Student: The target is the transcriptional regulator, xre family, from Leuconostoc, possibly one domain of it.
Target sequence: MNNKKGSVIKEIRKIRGISQQRLGVLIGSQSMVSRIENNKTEPTDHTILLLCDALNISFEEYFSAAFGKKKTT
Starting binder: SKEEARELRRLLYALLDIIFDFVGGEKDNSDEFLRLVEKIADRVSKKKKKKLERLFREFIKNRNDYELAVENGKQLLKLIVKIIKELQ

Folding the sequences together gives this model.
């Protein structure tokens, strides 16, 4: 299973101390945030950019979170 | 024009996806990657074209060194996102 975008967003949100509800308010849909974080829907890159802005991170920080641990083999 | 901006935005988002997949090691899409870089390069300023092509060559050159590939990917993404935000 390679739907890790939602897991990365969830991890960053938790580190930043932002509730799923608050992030939902910032992007206009808590149900969308929930579905993304639970890997029920694949977010578009536009949606990811909105999430990054709401979480106050850059897209490359999001990218780094996704791949910083990838090469453990 | 609005149509040119939409097409460039579409291409830029497609390139973000390919970079993500390429570093993830899930696809060997080098032909599609190059094609997208060329299409975008033809639609941006001369300065941005030169930078995009340089960063792409560095990324491809270093792709087998994971730490360099991640770092080069970040530089490409930074440029791509900058262009996207300039388009609105």
């Amino acid at each position: 299973m390679n739907n890790k975008k939602g897991s990365v967003i969830k991890e960053i949100r938790k580190i930043r101390g932002i509730s799923q509800q608050r992030l939902g308010v910032l992007i206009g849909s808590q149900s969308m945030v929930s579905r993304i974080e639970n890997n029920k829907t694949e977010p578009t890159d536009h949606t990811i950019l909105l999430l990054c802005d709401a979480l106050n991170i850059s897209f490359e920080e999001y990218f780094s979170a996704a791949f910083g641990k990838k090469k453990t083999t | 024009s609005k149509e040119e901006a939409r097409e460039l935005r579409r291409l830029l988002y497609a390139l973000l996806d390919i970079i993500f997949d390429f570093v993830g090691g899930e696809k060997d899409n080098s032909d599609e990657f190059l094609r997208l870089v060329e299409k975008i390069a033809d639609r941006v300023s001369k300065k941005k074209k030169k930078k995009l092509e340089r960063l792409f060559r560095e990324f491809i050159k270093n792709r087998n060194d994971y730490e360099l590939a991640v770092e080069n990917g970040k530089q490409l993404l930074k440029l791509i996102v900058k262009i996207i935000k300039e388009l609105q």
All the structures here, and all the binding effects, are computed predictions: plausible, perhaps, but never measured.

Student: The first step is a single mutation, G to V at position 24 of the binder, near the end of helix 1. Is the variant a weaker or stronger partner for the target?

Tutor: Weaker, the prediction says, so the starting design stays the incumbent. G24 only grazes the target's F67, while V24 packs against it properly. The binder's D17 also gains a hydrogen bond from its backbone to the target's D45. Both changes look favorable, so the contacts don't explain the predicted loss. An added contact is evidently no guarantee of a better design.

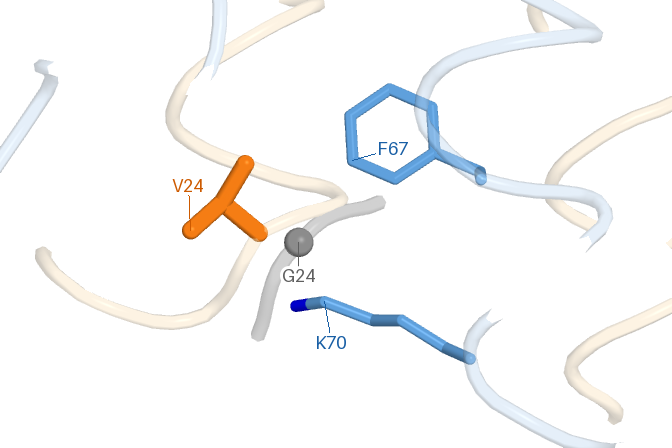
G to V at position 24, near the target's F67 and K70, with the old side chain in gray, the new one in orange and the target's residues in blue. These views use one predicted model apiece and draw its polar contacts as dashes; only those that persist from model to model count as bonds in the text.

Student: The next step makes two mutations in the starting design: F to Y at position 20 in helix 1, and K to Y at position 78 in helix 4. Do they improve complementarity at the interface with the target?

Tutor: No, binding is predicted to worsen, and by a large margin; the incumbent stands. In the incumbent, F20 lies against the target's Y62, F63 and F67, and K78 packs on the target's E60. With both tyrosines in place, the model can't settle on a reliable placement for the binder, so there are no new contacts to read. Losing a positive charge beside E60 may contribute, but the two mutations come together and neither can be singled out.

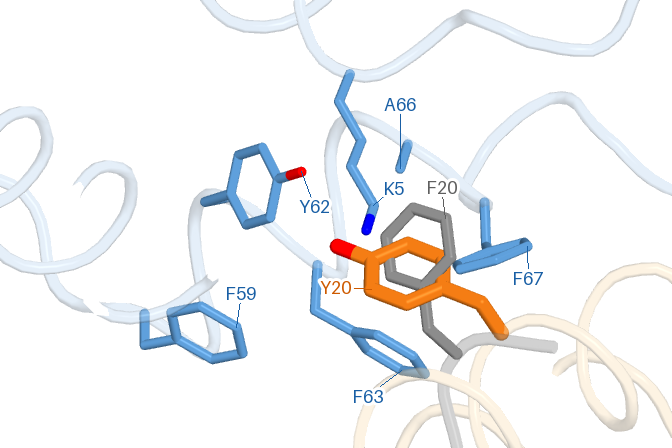
F to Y at position 20, laid onto the earlier design's pose, with the target's K5, F59, Y62, F63, A66 and F67.

Student: Now I to F at position 19, in helix 1. Tell me whether this variant gains or loses affinity for the target.

Tutor: It loses affinity, according to the prediction, and the drop is large. The incumbent is unchanged. I19 packs on the target's F63, a greasy side chain meeting an aromatic ring. F19 is just as greasy but bulkier, and the predicted complex loses its well-defined arrangement. My inference is that the space beside F63 suits isoleucine's size better than a full ring.

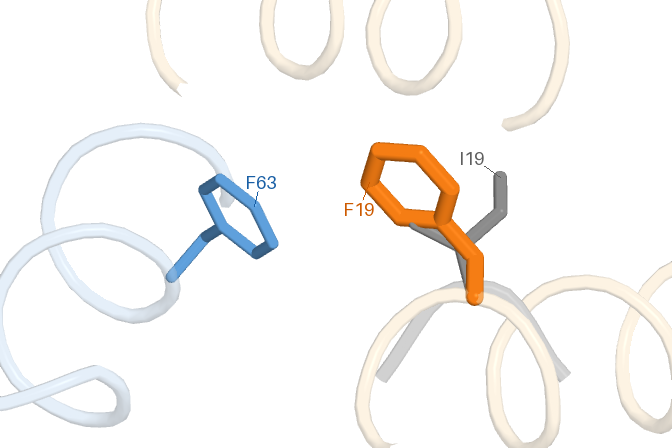
I to F at position 19, beside the target's F63.

Student: Position 78 comes up again, this time alone: K to H. If you tried that in the binder, what outcome for binding would you anticipate?

Tutor: A decline, on the predictions, though not an extreme one. The starting design remains the incumbent. K78 lies along the target's E60, positive against negative. Histidine is shorter and mostly uncharged at neutral pH, so it probably answers E60 less well. The model gives no trustworthy pose for this variant, so its contacts can't confirm that.

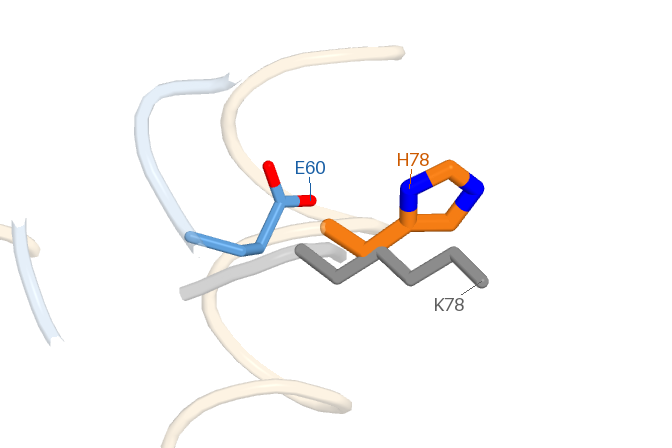
K to H at position 78, beside the target's E60.

Student: The next step pairs two neighbors in helix 4: I to V at position 84 and K to Y at position 85. Is the double variant a weaker or stronger partner?

Tutor: Much weaker, it appears from the prediction, so the incumbent stays. I84 has only a marginal contact with the target's L49, whereas K85 forms a salt bridge with the target's D53. Tyrosine can't replace that positive charge, which is a likely part of the trouble. Still, the mutations are made together, and the variant has no dependable modelled pose, so the blame can't be divided.

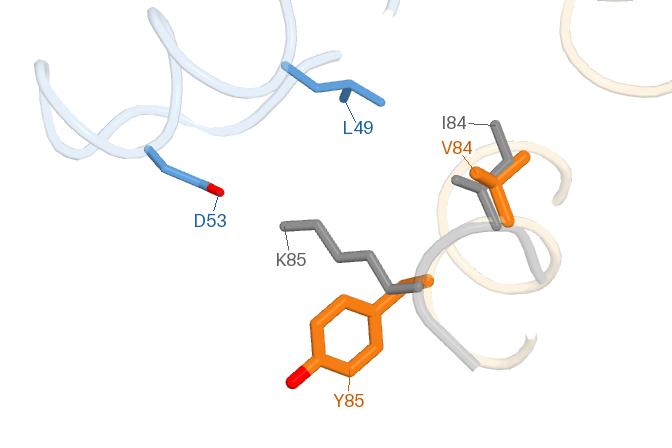
I to V at position 84 and K to Y at position 85, laid onto the earlier design's pose, with the target's L49 and D53.

Student: Another pair in helix 4: Y to H at position 66 and L to V at position 77. Do they improve complementarity at the interface?

Tutor: Yes, binding is predicted to improve, plainly. This double variant becomes the incumbent, so H66 and V77 are carried forward. Y66 packs on the target's F67 and its side chain hydrogen-bonds to that residue's backbone; H66 keeps the hydrogen bond but not the packing. L77 packs on the target's F59 and F63, and V77 touches both and E60 as well. Valine's smaller shape may sit better there, but the gain belongs to the pair, not to either mutation.

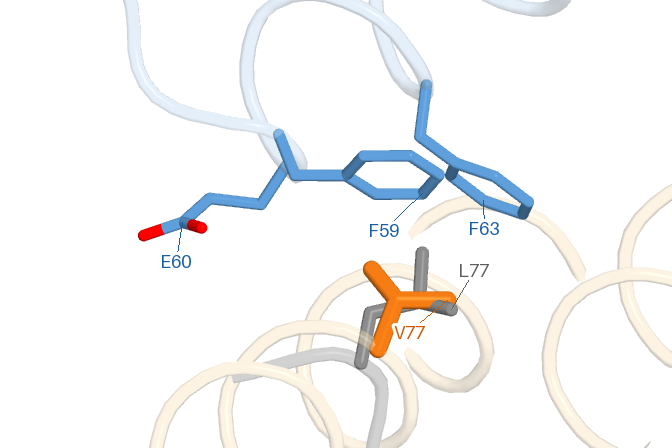
L to V at position 77, with the target's F59, E60 and F63.

Student: With H66 and V77 in place, the next mutation is L to V at position 16, in helix 1. Does the variant gain or lose affinity for the target?

Tutor: It loses affinity, by prediction, so the incumbent keeps L16. Leucine packs on the target's D45 and F59; valine reaches only F59. The surroundings shift too. The binder's F20 picks up the target's F59 and F63 but leaves A66, and the binder's D17 loses its salt bridge with the target's K5. The simplest inference is that valine is too small to fill this spot.

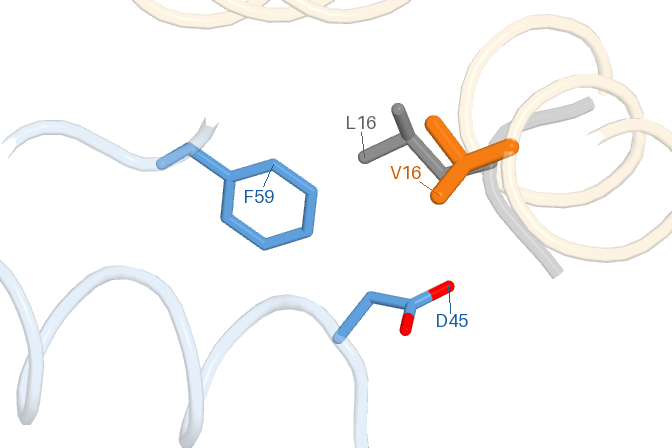
L to V at position 16, with the target's D45 and F59.

Student: Two valines change next: V to L at position 23 in helix 1, and V to K at position 70 in helix 4. What outcome for binding would you anticipate?

Tutor: A steep decline, the predictions suggest, and the incumbent stays. V23 packs on the target's F63 and F67, and V70 also packs on F67. In the double variant the binder no longer has a convincing modelled position. Lysine puts a charge where a greasy side chain meets an aromatic one, close to the target's own lysines at 69 to 71, so it is a reasonable suspect. With V23 changed at the same time, it is no more than that.

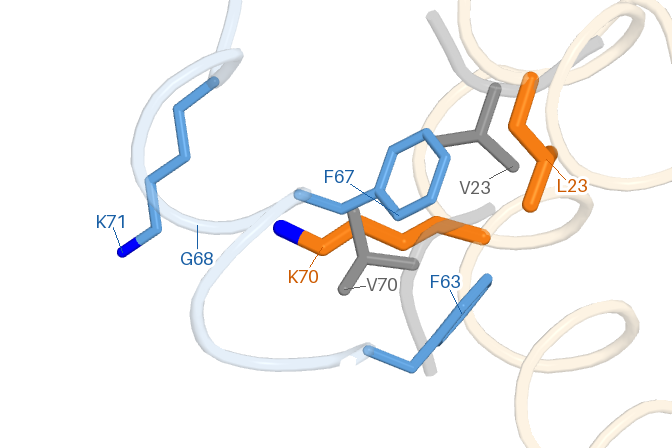
V to L at position 23 and V to K at position 70, with the target's F63, F67, G68 and K71.

Student: Back to position 16, now in the other direction: L to F. Is this variant a weaker or stronger partner for the target?

Tutor: Weaker, it appears from the prediction, and L16 stays in the incumbent. F16 keeps both of leucine's contacts, the target's D45 and F59. Elsewhere, though, the binder's V81 in helix 4 lets go of the target's L49. The larger ring may push its surroundings slightly out of place. Since the smaller valine is also predicted to bind less well, leucine's size looks like the best fit of the three.

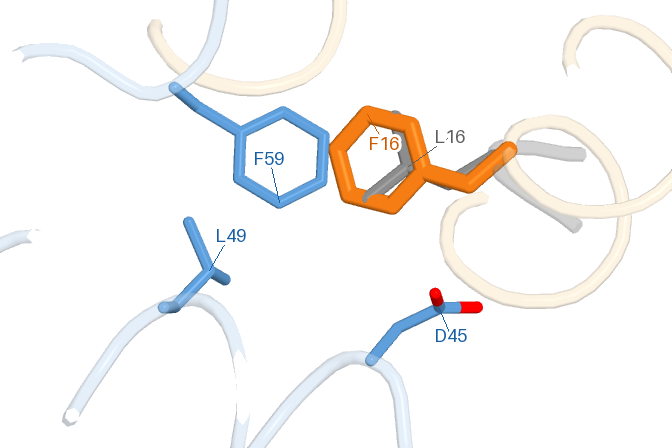
L to F at position 16, with the target's D45, L49 and F59.

Student: The next step makes two mutations that keep the charge: D to E at position 17 in helix 1, and K to R at position 85 in helix 4. Do they improve complementarity?

Tutor: No, binding is predicted to stay about the same, so the incumbent is kept. D17 has a salt bridge with the target's K5 and a backbone hydrogen bond to the target's D45, whose negative charge is also uncomfortably close. E17 keeps all of that and comes near a second negative residue, the target's E42. R85 holds the salt bridge with the target's D53, just as K85 does. Unchanged charges probably account for the unchanged result.

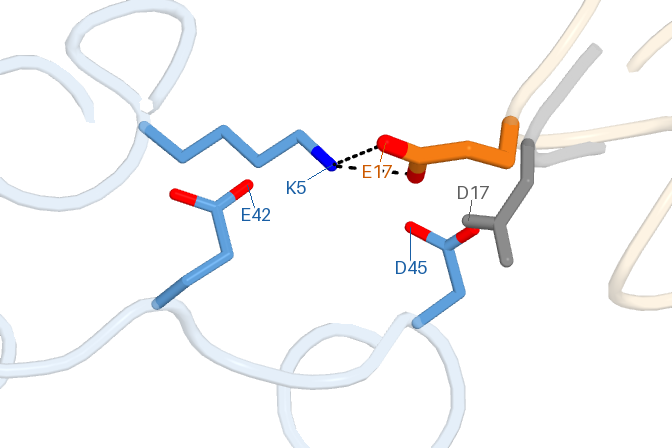
D to E at position 17, with the target's K5, E42 and D45.

Student: Now F to E at position 20, a greasy ring replaced by a negative charge. Tell me whether the variant gains or loses affinity for the target.

Tutor: It gains affinity, in the prediction, and by a large margin. E20 joins H66 and V77 in the new incumbent. F20 packs on the target's K5, Y62, A66 and F67; E20 packs on F63 and F67 and sits near D45, a like charge. The binder's D17 also loses its salt bridge with K5. Meanwhile, the side chain of the binder's H66 moves its hydrogen bond from the backbone of the target's F67 to that of G68 and packs on K70, and the binder's V70 now packs on G68. These contacts are a mix of gains and losses, and they don't explain so large an effect.

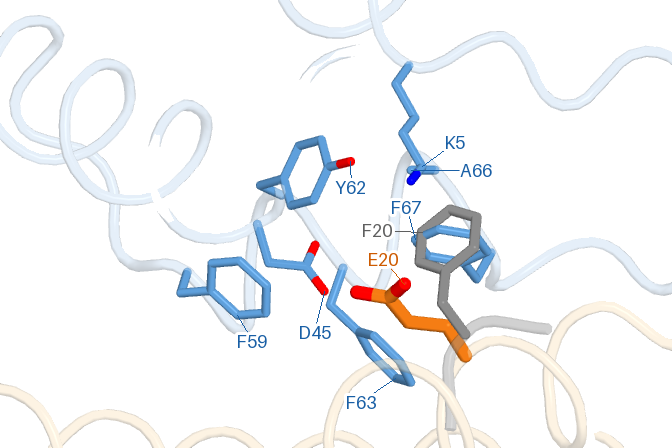
F to E at position 20, with the target's K5, D45, F59, Y62, F63, A66 and F67.

Student: Helix 1 changes twice in the next step: Y to N at position 13 and V to Y at position 23. What outcome would you anticipate?

Tutor: A severe decline, on the predictions; the incumbent holds. Y13 packs on the target's D45, H46 and L49 and hydrogen-bonds to H46, while V23 packs on F63 and F67. The double variant has no well-supported pose. Asparagine is far smaller than tyrosine and has no ring, so it probably can't cover the same surface. The bulky new side chain at position 23 could be equally at fault.

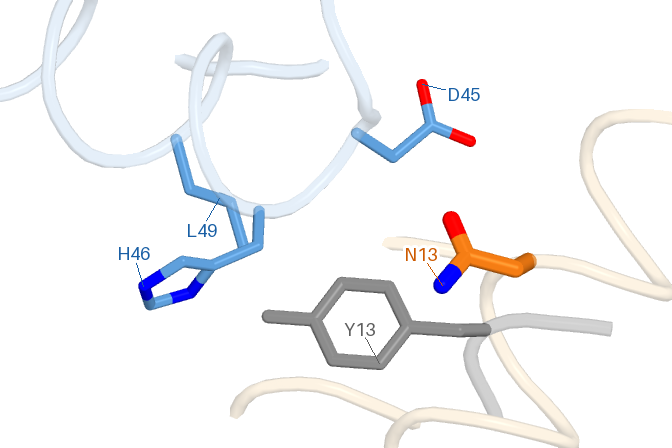
Y to N at position 13, laid onto the earlier design's pose, with the target's D45, H46 and L49.

Student: Next is G to M at position 73, in helix 4. Is the variant a weaker or stronger partner?

Tutor: Far weaker, the prediction indicates, so G73 stays in the incumbent. Glycine just brushes the target's F63, while M73 packs on it. In exchange, the neighboring K74 of the binder loses its own packing on F63. Crowding is the likely reason: a long side chain goes where the incumbent has none.

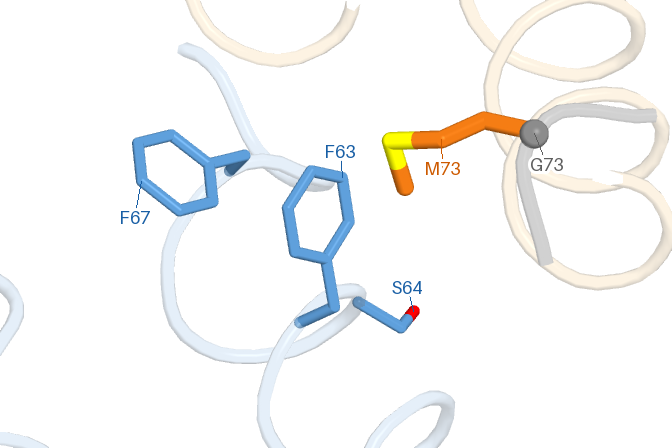
G to M at position 73, with the target's F63, S64 and F67.

Student: Position 78 returns with K to R. Does it improve complementarity with the target?

Tutor: No, binding is predicted to be essentially unchanged, and the incumbent keeps K78. Both lysine and arginine pack on the target's E60. Both are long and positive, which probably explains why they are interchangeable here when histidine is not.

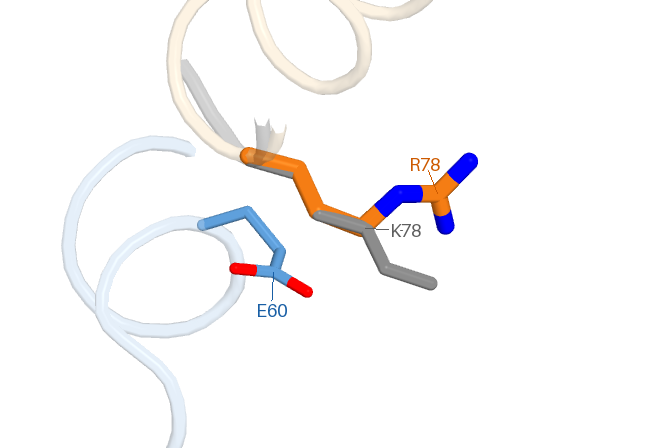
K to R at position 78, beside the target's E60.

Student: Then D to G at position 17, in helix 1. Does this variant gain or lose affinity?

Tutor: It gains affinity, according to the prediction, a plain improvement. G17 enters the incumbent alongside E20, H66 and V77. By this stage D17 has no salt bridge with the target's K5; what remains is its negative charge close to the target's D45. Glycine barely meets D45 and carries no charge, so relief from repulsion is a fair inference.

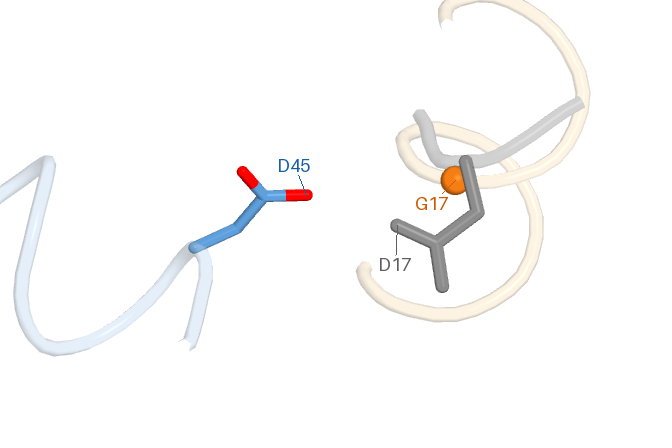
D to G at position 17, beside the target's D45.

Student: The next mutation is E to D at position 67, in helix 4. What would you anticipate?

Tutor: Essentially no change, the predictions say, and the incumbent stays as it is. E67 has no lasting contact with the target, and D67 only skims the target's K70. The charge is the same and the site is peripheral, so a flat result is unsurprising.

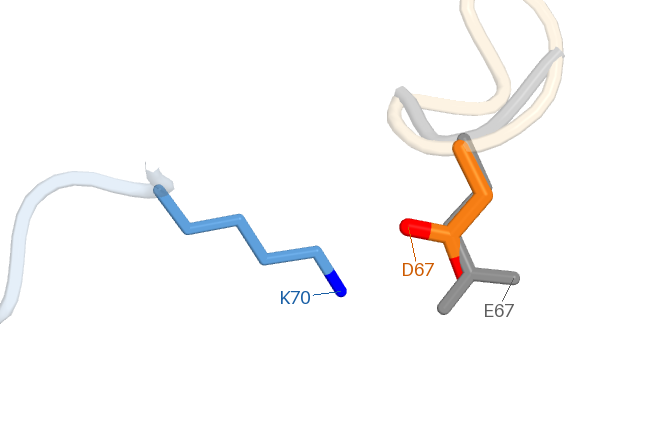
E to D at position 67, near the target's K70.

Student: One position along, L to G at position 68. Weaker or stronger?

Tutor: Apparently neither, by prediction, so the incumbent is unchanged. Neither leucine nor glycine keeps a contact with the target here. The binder's E26 does lose its salt bridge with the target's K71, yet the predicted binding hardly moves, so that bridge may matter little.

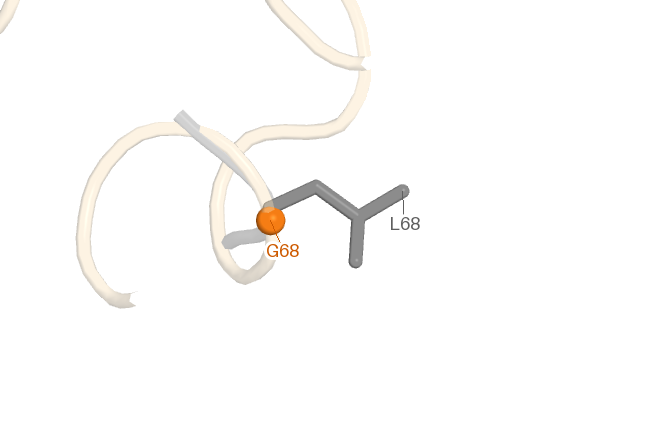
L to G at position 68, where no target residue is close enough to be drawn.

Student: And K to A at position 74, also in helix 4. Does it improve complementarity?

Tutor: No, binding is predicted to be about the same, and the incumbent keeps K74. Lysine packs on the target's E60, F63 and S64, while the much smaller alanine only grazes them. The E26 bridge to the target's K71 disappears again, and the side chain of the binder's H66 gains a hydrogen bond to the backbone of the target's F67. Position 74 seems tolerant, despite its contacts.

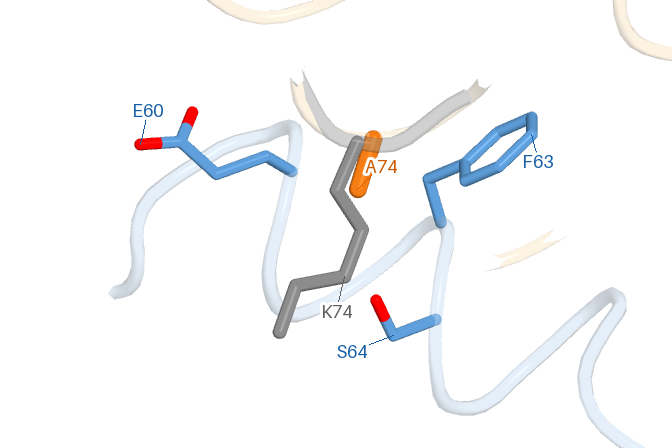
K to A at position 74, with the target's E60, F63 and S64.

Student: Which design is the overall best, then?

Tutor: The incumbent carrying G17, E20, H66 and V77. It is predicted to bind far better than the starting design.
Final binder: SKEEARELRRLLYALLGIIEDFVGGEKDNSDEFLRLVEKIADRVSKKKKKKLERLFREFIKNRNDHELAVENGKQLVKLIVKIIKELQ

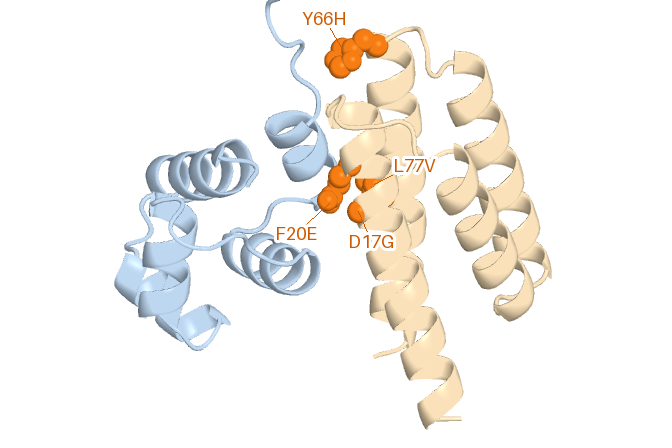
The whole final complex, with the target in pale blue, the binder in pale orange and the side chains that differ from the start as orange spheres.

Student: What does this target want from a binder?

Tutor: The predictions favor a greasy core of moderate size facing the target's F59, F63 and F67. On helix 1, L16 outdoes both a smaller and a larger side chain, and I19 outdoes phenylalanine. V23 and V70 are best left alone, though they are tested only in company. V77 looks good, but its gain is shared with H66.

Around that core, charge matters. Position 78 wants a long, positive side chain for the target's E60, and lysine or arginine will do. Position 85 seems to want the same for D53, though its evidence comes only from paired mutations. Near D45, glycine is favored over a negative charge at position 17. Yet glutamate at position 20 is strongly favored despite lying close to D45, so that rule has an exception the contacts don't explain.

Y13 offers aromatic packing and a hydrogen bond to H46, and is probably worth keeping. The predictions advise against bulk at G73 or G24, even where it adds contact. Positions 67, 68 and 74 tolerate the changes tried, so they look like freer places to vary.